# Fitting a nanobody to an archaeal AsnC/Lrp domain

A glutamate sits in the target's first strand, offering a binder both a negative charge and a backbone to pair with. The target is an AsnC/Lrp ligand binding domain-containing transcription regulator from unclassified Theionarchaea, and our binder is a 122-residue nanobody.

Target sequence: MHYELIAQCDPTERQHVIQEIEMSGGIIRDILEDQDKLLLFIEYNEYTQKKVHLLETLNNLVAQLGDAFTFPVPTA

Starting nanobody: QVQLQESGGGLVQPGGSLRLSCSASGSISNFDFMGWYRQALGKQRELVANIFNDGRRAYIDSVKGRFTISRDNAKNMVYLQMNSLKPEDTAVYFCNARKFEGGIIDYDDQYWGQGTQVTVSS

The predicted pose of the binder on its target:
Amino acid sequence: MHYELIAQCDPTERQHVIQEIEMSGGIIRDILEDQDKLLLFIEYNEYTQKKVHLLETLNNLVAQLGDAFTFPVPTA
Amino acid sequence: QVQLQESGGGLVQPGGSLRLSCSASGSISNFDFMGWYRQALGKQRELVANIFNDGRRAYIDSVKGRFTISRDNAKNMVYLQMNSLKPEDTAVYFCNARKFEGGIIDYDDQYWGQGTQVTVSS
Repeated sequence: MHYELIAQCDPTERQHVIQEIEMSGGIIRDILEDQDKLLLFIEYNEYTQKKVHLLETLNNLVAQLGDAFTFPVPTA
Repeated sequence: QVQLQESGGGLVQPGGSLRLSCSASGSISNFDFMGWYRQALGKQRELVANIFNDGRRAYIDSVKGRFTISRDNAKNMVYLQMNSLKPEDTAVYFCNARKFEGGIIDYDDQYWGQGTQVTVSS
């Protein structure tokens, strides 16, 4: 199964956030800009990556960074 | 199920404009994400622009200020207005539609068009 996750971060946290995601086995497929924020499109493949570890990392980033990092991204 | 079909591609000179259209066979109002991807020869497909159901839009840096994505839910259409085109924009452009579930998308549970070629050349 292949999944994609979408997160949002302040540009000032870009390097830290990308580093944590990649260390967890997430693959950054796309980075888009929405005004002041970055949208990060993160792929994982359950055959080659640990889904639970990536989700734990994203949740830890939410707790660490507050308003500077959002997951899941609101759509409405 | 929805079927997507792109149109509006073609050959243009640098600095020119094109408007791509994506026609959906059904309602797009239930898709939280509509996007335009592109794939240049020998490269991986990349997301160029997206529009969420709440109207927020995002773009890759290289097209900001030149491209505008929009959606018309009443007509089941998504558009990409492409201005100030550069040779680097040459690619096949694909329309994409997705539904979110808690910020997670099953890669197999999204919809793609067949693509439309854009060529920017002297």

Every structure here, and every verdict on whether an edit helps or harms binding, is computed rather than measured. Numbering runs sequentially along each chain, without an antibody scheme.

In the starting design, our first lead, CDR3 pairs with target H2 and that glutamate, E4. CDR2 and the framework cover target L32, L39 and F41. Each step edits the current lead.

## 1. R98->S

Problem: Is the R98->S variant predicted to bind worse than the current lead?

Solution: Yes, far worse. R98 in CDR3 forms a salt bridge with target E4. Serine is short and neutral, and the variant finds no reliable pose, suggesting that this charge pair matters. We keep arginine.

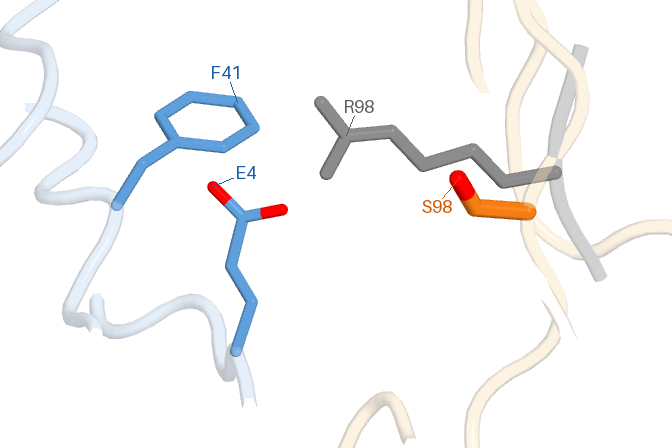
R98->S near target E4 and F41, with the old side chain gray, the new one orange and target residues blue. Here and below, any dashes link polar atoms that lie close in one sampled model; only those that persist from model to model count as bonds in the text.

## 2. F33->L

Problem: If we swap in F33->L, does the binder hold on any differently?

Solution: Yes, its predicted hold weakens. Either side chain at this CDR1 position rests against target F41, but a ring probably fits that neighbouring ring better than leucine does. Phenylalanine stays.

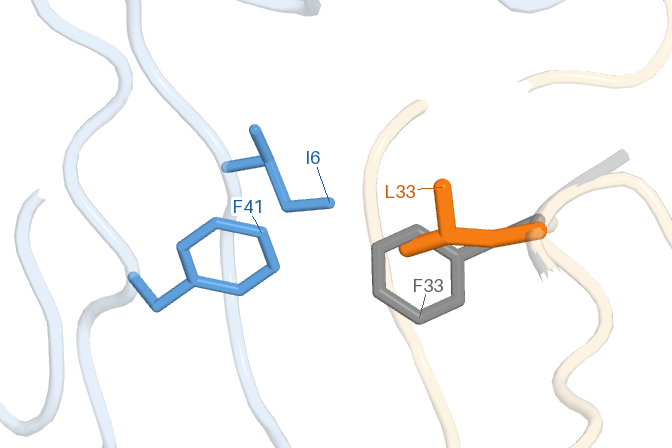
F33->L near target I6 and F41.

## 3. F52->V, Y59->M, Y107->K

Problem: What do you predict for target engagement after F52->V, Y59->M and Y107->K?

Solution: Probably much weaker engagement, so the lead stands. Binder F52 covers target L39 and T75, while binder Y59 and Y107 pair with the backbones of target E33 and H2, respectively. Three rings vanish together, and without a dependable pose we cannot apportion blame.

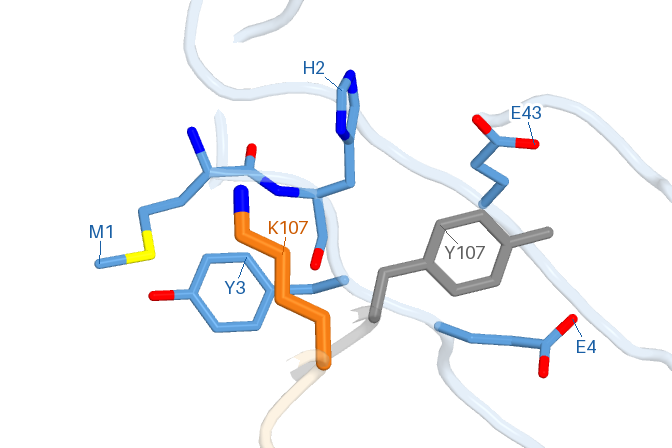
Y107->K, laid onto the earlier pose, near target H2, E4 and E43.

## 4. D32->S, F100->W, Y107->P

Problem: Do D32->S, F100->W and Y107->P make a worse binder than the current lead?

Solution: Yes, it is predicted to be far worse, and we drop it. Binder D32 and F100 originally meet target T75; the variant's placement is uncertain. Proline lacks an amide hydrogen and could disrupt backbone pairing with target H2, though the other edits may contribute.

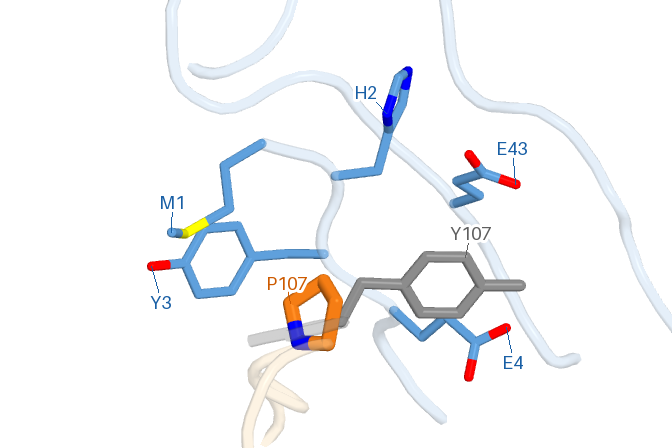
Y107->P near target H2, Y3 and E4.

## 5. N50->V, R56->I, G102->L

Problem: With N50->V, R56->I and G102->L, does the binder's hold change?

Solution: Yes, its modelled hold falls sharply, and the lead stays. Binder N50 lies against target L32, and binder G102 grazes target P72. Isoleucine cannot reproduce R56's salt bridge to target D34, one possible cause, but no trustworthy pose emerges to check.

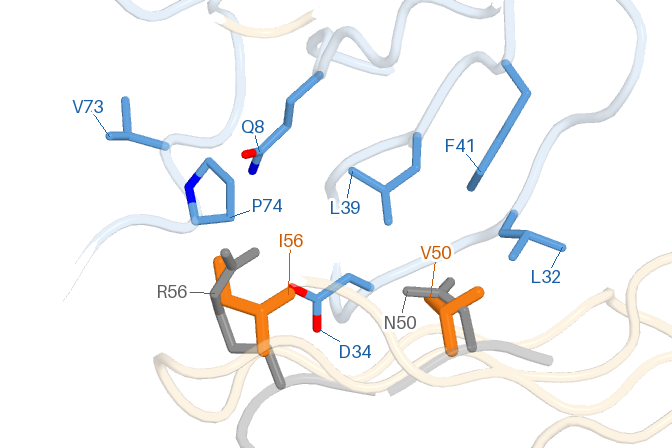
R56->I and N50->V near target L32, D34 and P74.

## 6. I104->T

Problem: What consequence should I104->T have for engagement?

Solution: Probably no real change. The smaller, polar threonine keeps contact with target Y3 but loses target L5. Gains elsewhere, including a backbone hydrogen bond from binder N53 to target T75, may compensate. The lead retains isoleucine.

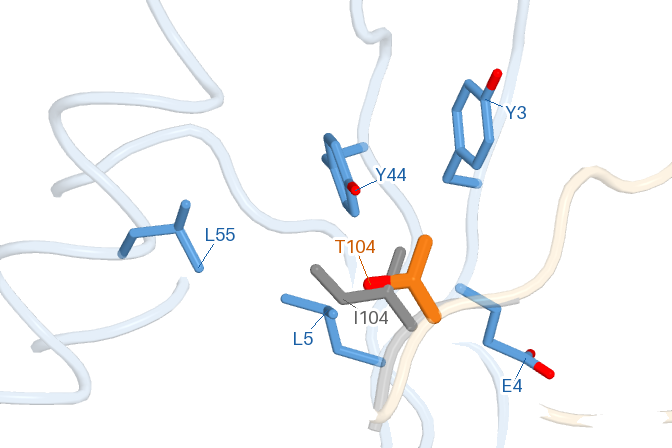
I104->T near target Y3 and L5.

## 7. F52->D, F100->I, I104->L

Problem: Is the variant with F52->D, F100->I and I104->L expected to bind worse?

Solution: Yes, far worse, so it is discarded. Aspartate puts a charge where F52 meets hydrophobic target L39, and F100->I removes a ring from target I6. Either could hurt, as could reshaping position 104, but the pose is too uncertain to tell.

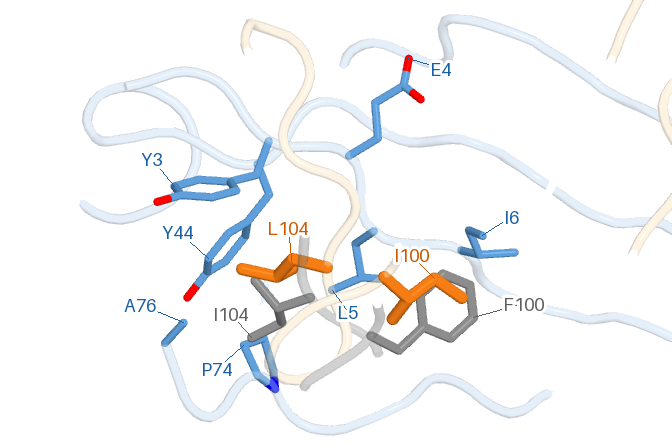
I104->L and F100->I near target Y3, L5 and I6.

## 8. F52->V, D106->E, Y107->R

Problem: If we introduce F52->V, D106->E and Y107->R, does the grip differ?

Solution: Yes, the predicted grip is much weaker, and nothing carries forward. Valine offers target L39 less surface, while the other edits alter side chains lying against target Y3, H2 and E4. With no settled pose, their effects remain entangled.

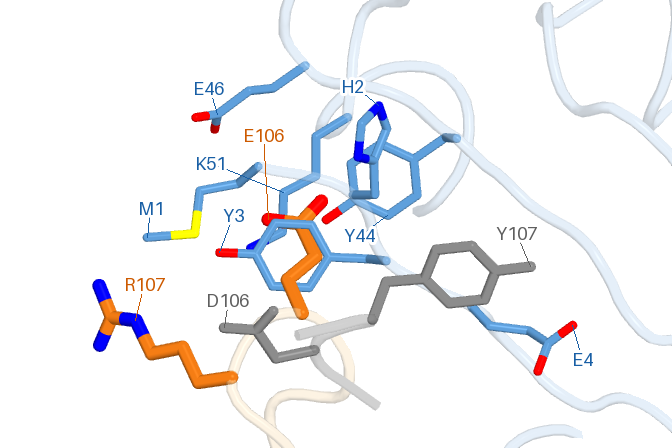
Y107->R and D106->E, laid onto the earlier pose, near target H2, Y3 and E4.

## 9. F100->Y, I105->F, Y107->R

Problem: How should F100->Y, I105->F and Y107->R affect engagement?

Solution: Probably stronger engagement, and this becomes the current lead. Binder Y100 keeps a ring against target I6 and adds a hydrogen bond to target E4. Binder F105 preserves backbone pairing with E4 and now leans on it instead of I6.

Binder R107 still pairs with target H2 and adds salt bridges to target E4 and E43, despite the like charge of target R29 nearby. Binder D54 and R56 lose hydrogen bonds to target T75 and P74. A better match to the glutamates plausibly outweighs these costs, though no edit earns sole credit.

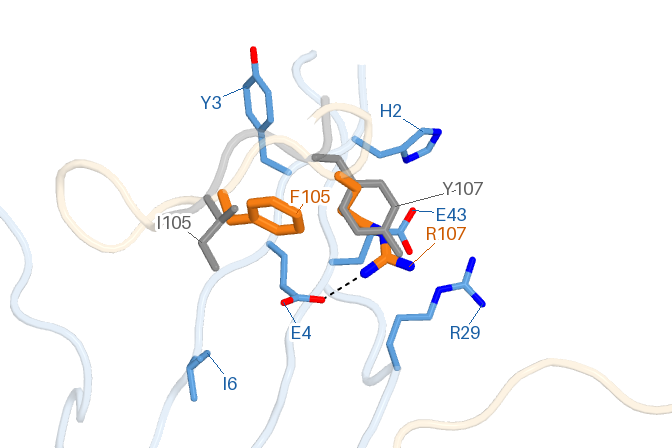
Y107->R and I105->F near target E4, R29 and E43.

## 10. Y100->P

Problem: Is Y100->P predicted to bind worse than the current lead?

Solution: Yes, far worse. Proline gives up tyrosine's hydrogen bond to target E4 and its reach toward target I6 and V73. It may also distort CDR3, and no convincing pose remains. Tyrosine stays.

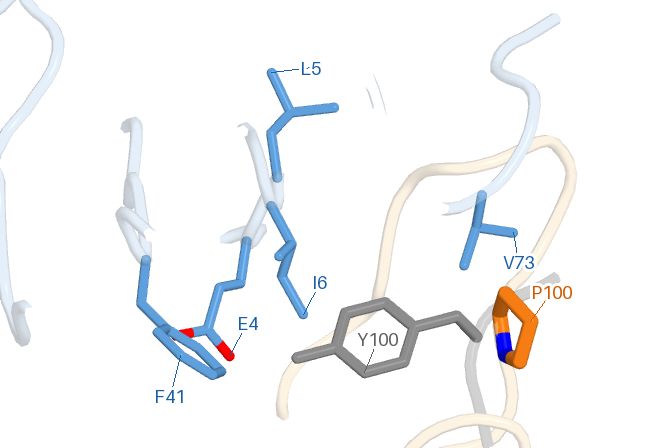
Y100->P near target E4, I6 and V73.

## 11. F52->L, A58->V, R107->Y

Problem: Does the binder hold on differently with F52->L, A58->V and R107->Y?

Solution: Yes, it is expected to lose much of its hold, so we keep the lead. Tyrosine cannot make R107's salt bridges, leucine removes the ring beside target I6 and L39, and valine might crowd target L32 and D34. An unresolved pose leaves each explanation open.

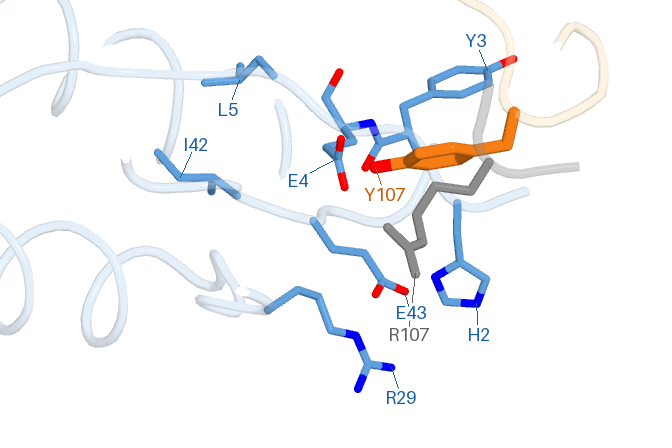
R107->Y, laid onto the earlier pose, near target E4, R29 and E43.

## 12. F33->L, D106->T, R107->Q

Problem: What happens to engagement with F33->L, D106->T and R107->Q?

Solution: It probably becomes much weaker, and the lead stands. The nanobody docks differently: its residue 33 leaves target F41 for A63, and its residue 107 leaves the glutamates for target T70, F71 and P72. Fresh contacts need not make up for the original site.

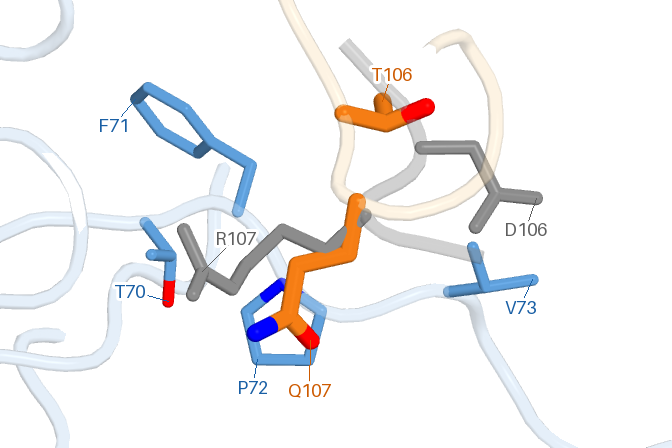
R107->Q and D106->T, with the old binder laid onto the new pose, near target T70, F71 and P72.

## 13. F52->L, R56->M, R107->Y

Problem: Do F52->L, R56->M and R107->Y worsen predicted binding?

Solution: Yes, greatly, and none is kept. Besides losing the F52 ring and R107 charge, the binder loses the arginine that hydrogen-bonds to the backbone of target P72. The variant cannot be placed reliably. The two edits shared with step 11 are suspects, but neither is isolated.

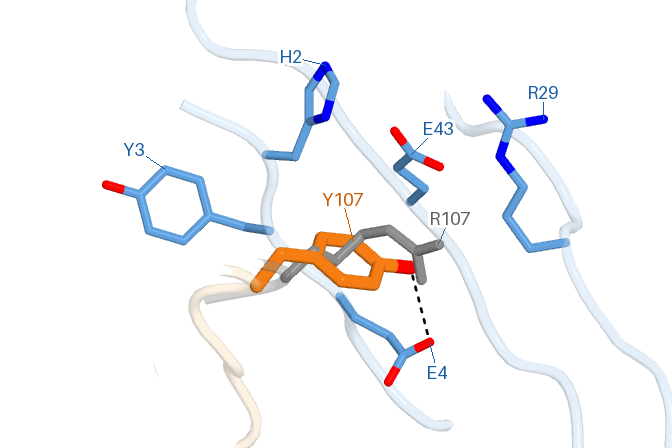
R107->Y near target H2, E4 and E43.

## 14. D32->N

Problem: If we swap in D32->N, does the hold change?

Solution: Yes, the computed hold is far weaker, so the lead is unchanged. The edit removes a negative charge from CDR1, yet neither residue touches the target consistently here. The contacts do not explain this result.

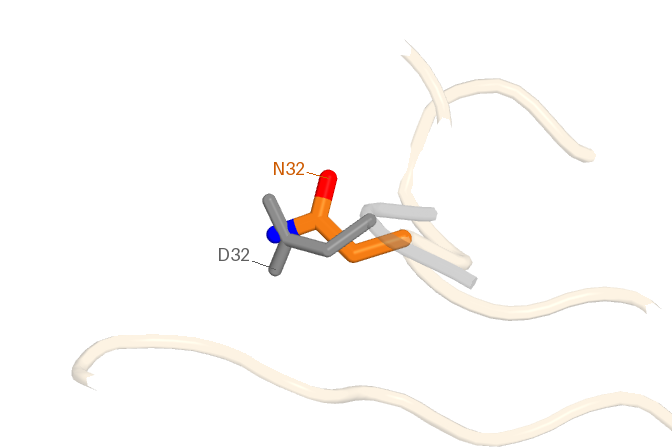
D32->N, with no target residue close enough to draw.

## 15. F52->L, R107->Y, D109->N

Problem: What would you predict for engagement after F52->L, R107->Y and D109->N?

Solution: Probably much weaker engagement, and we retain the lead. Binder D109 has no lasting target contact, and the variant has no clear pose. F52->L and R107->Y have now fared badly with three different companions, which points toward one or both of them.

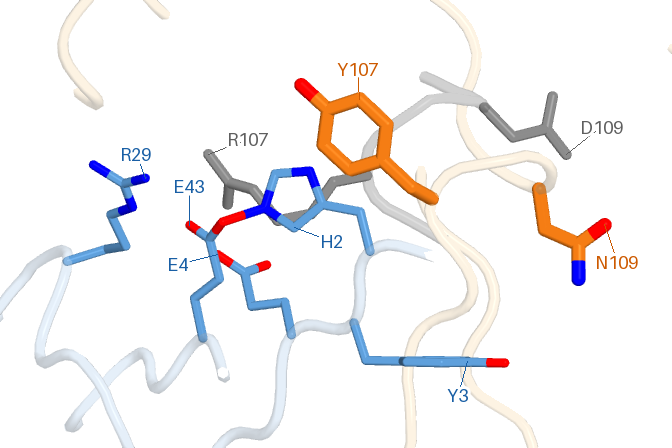
R107->Y and D109->N near target H2, E4 and E43.

## 16. N50->G

Problem: Is the N50->G variant a worse binder than the current lead?

Solution: No, it is predicted to be better, and becomes the lead. Asparagine rests against target L32, which glycine only brushes. Binder R56 now lies against target D34 and L39, while binder A58 and I60 lose contact with target L39 and L32, respectively. Removing the side chain may let CDR2 settle more comfortably.

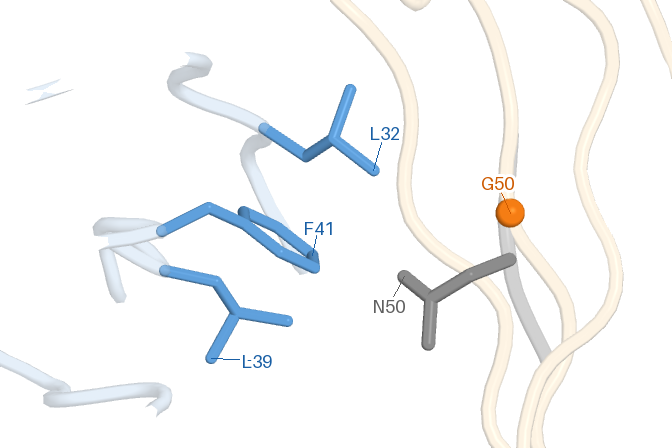
N50->G near target L32, L39 and F41.

## 17. D106->F

Problem: Does D106->F alter the binder's grip?

Solution: Yes, the modelled grip loosens, so aspartate stays. Phenylalanine keeps contact with target Y3 and adds target M1. Elsewhere, binder F52 and Y100 gain target V73, but binder D32 and F52 lose target T75. That shift may cost more than the added ring provides.

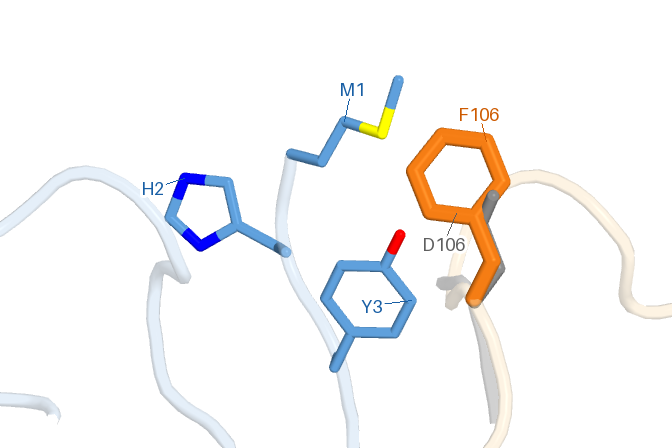
D106->F near target M1, H2 and Y3.

## 18. D32->N, N53->G, R57->T

Problem: What consequence do you expect from D32->N, N53->G and R57->T?

Solution: Probably stronger engagement, and all three carry forward. Binder N32 adds a hydrogen bond to target T75, which D32 simply rested against. Binder G53 pairs with the backbone of T75, which N53 only grazed. Position 57 still just skims target D34, and binder Y37 gains a hydrogen bond to target D30.

Recall that D32->N alone does badly in step 14. Its effect may depend on its surroundings, perhaps the new glycines, but we cannot divide the credit.

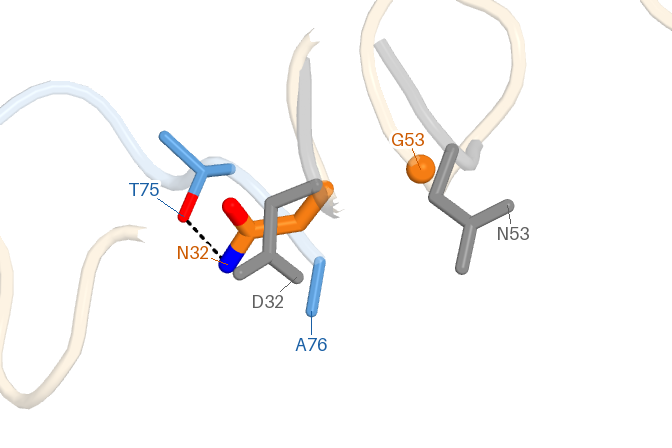
D32->N and N53->G near target T75 and A76.

## What this target wants

The best design comes from step 18 and is predicted to bind far better than the start. It carries D32->N, N50->G, N53->G, R57->T, F100->Y, I105->F and Y107->R.

Final nanobody: QVQLQESGGGLVQPGGSLRLSCSASGSISNFNFMGWYRQALGKQRELVAGIFGDGRTAYIDSVKGRFTISRDNAKNMVYLQMNSLKPEDTAVYFCNARKYEGGIFDRDDQYWGQGTQVTVSS

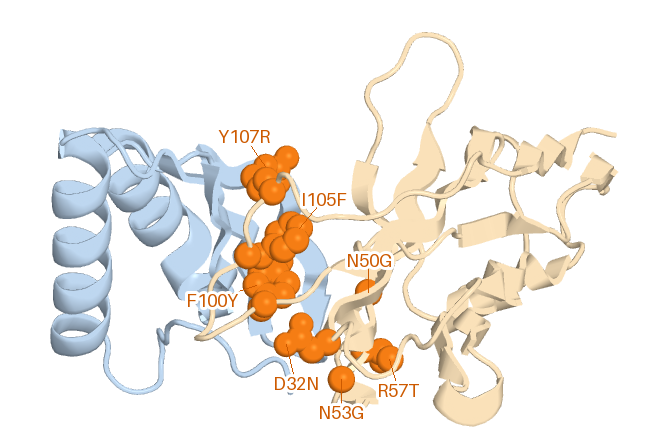
The final complex, with the target pale blue, the binder pale orange and side chains that differ from the start as orange spheres.

The predictions favor a CDR3 that pairs its backbone with the target's first strand through positions 105 and 107, and surrounds target E4 with positive charges and hydrogen-bond donors. Binder R98 has support from a single edit. Binder Y100, F105 and R107 succeed as a group, with R107 also reaching target E43.

Over target I6, L39 and F41, they favor aromatic rings at binder 33 and probably 52, although 52 is never edited alone. Nearby, they favor glycine at binder 50 and retain binder R56 opposite target D34. In combination, binder N32 and G53 supply hydrogen bonds to target T75. Binder 104 tolerates threonine.

The predictions discourage proline in CDR3's contact stretch, removing the arginines that face acidic residues, and phenylalanine at binder 106. They also caution against assuming that an edit's result in one design will carry over to another.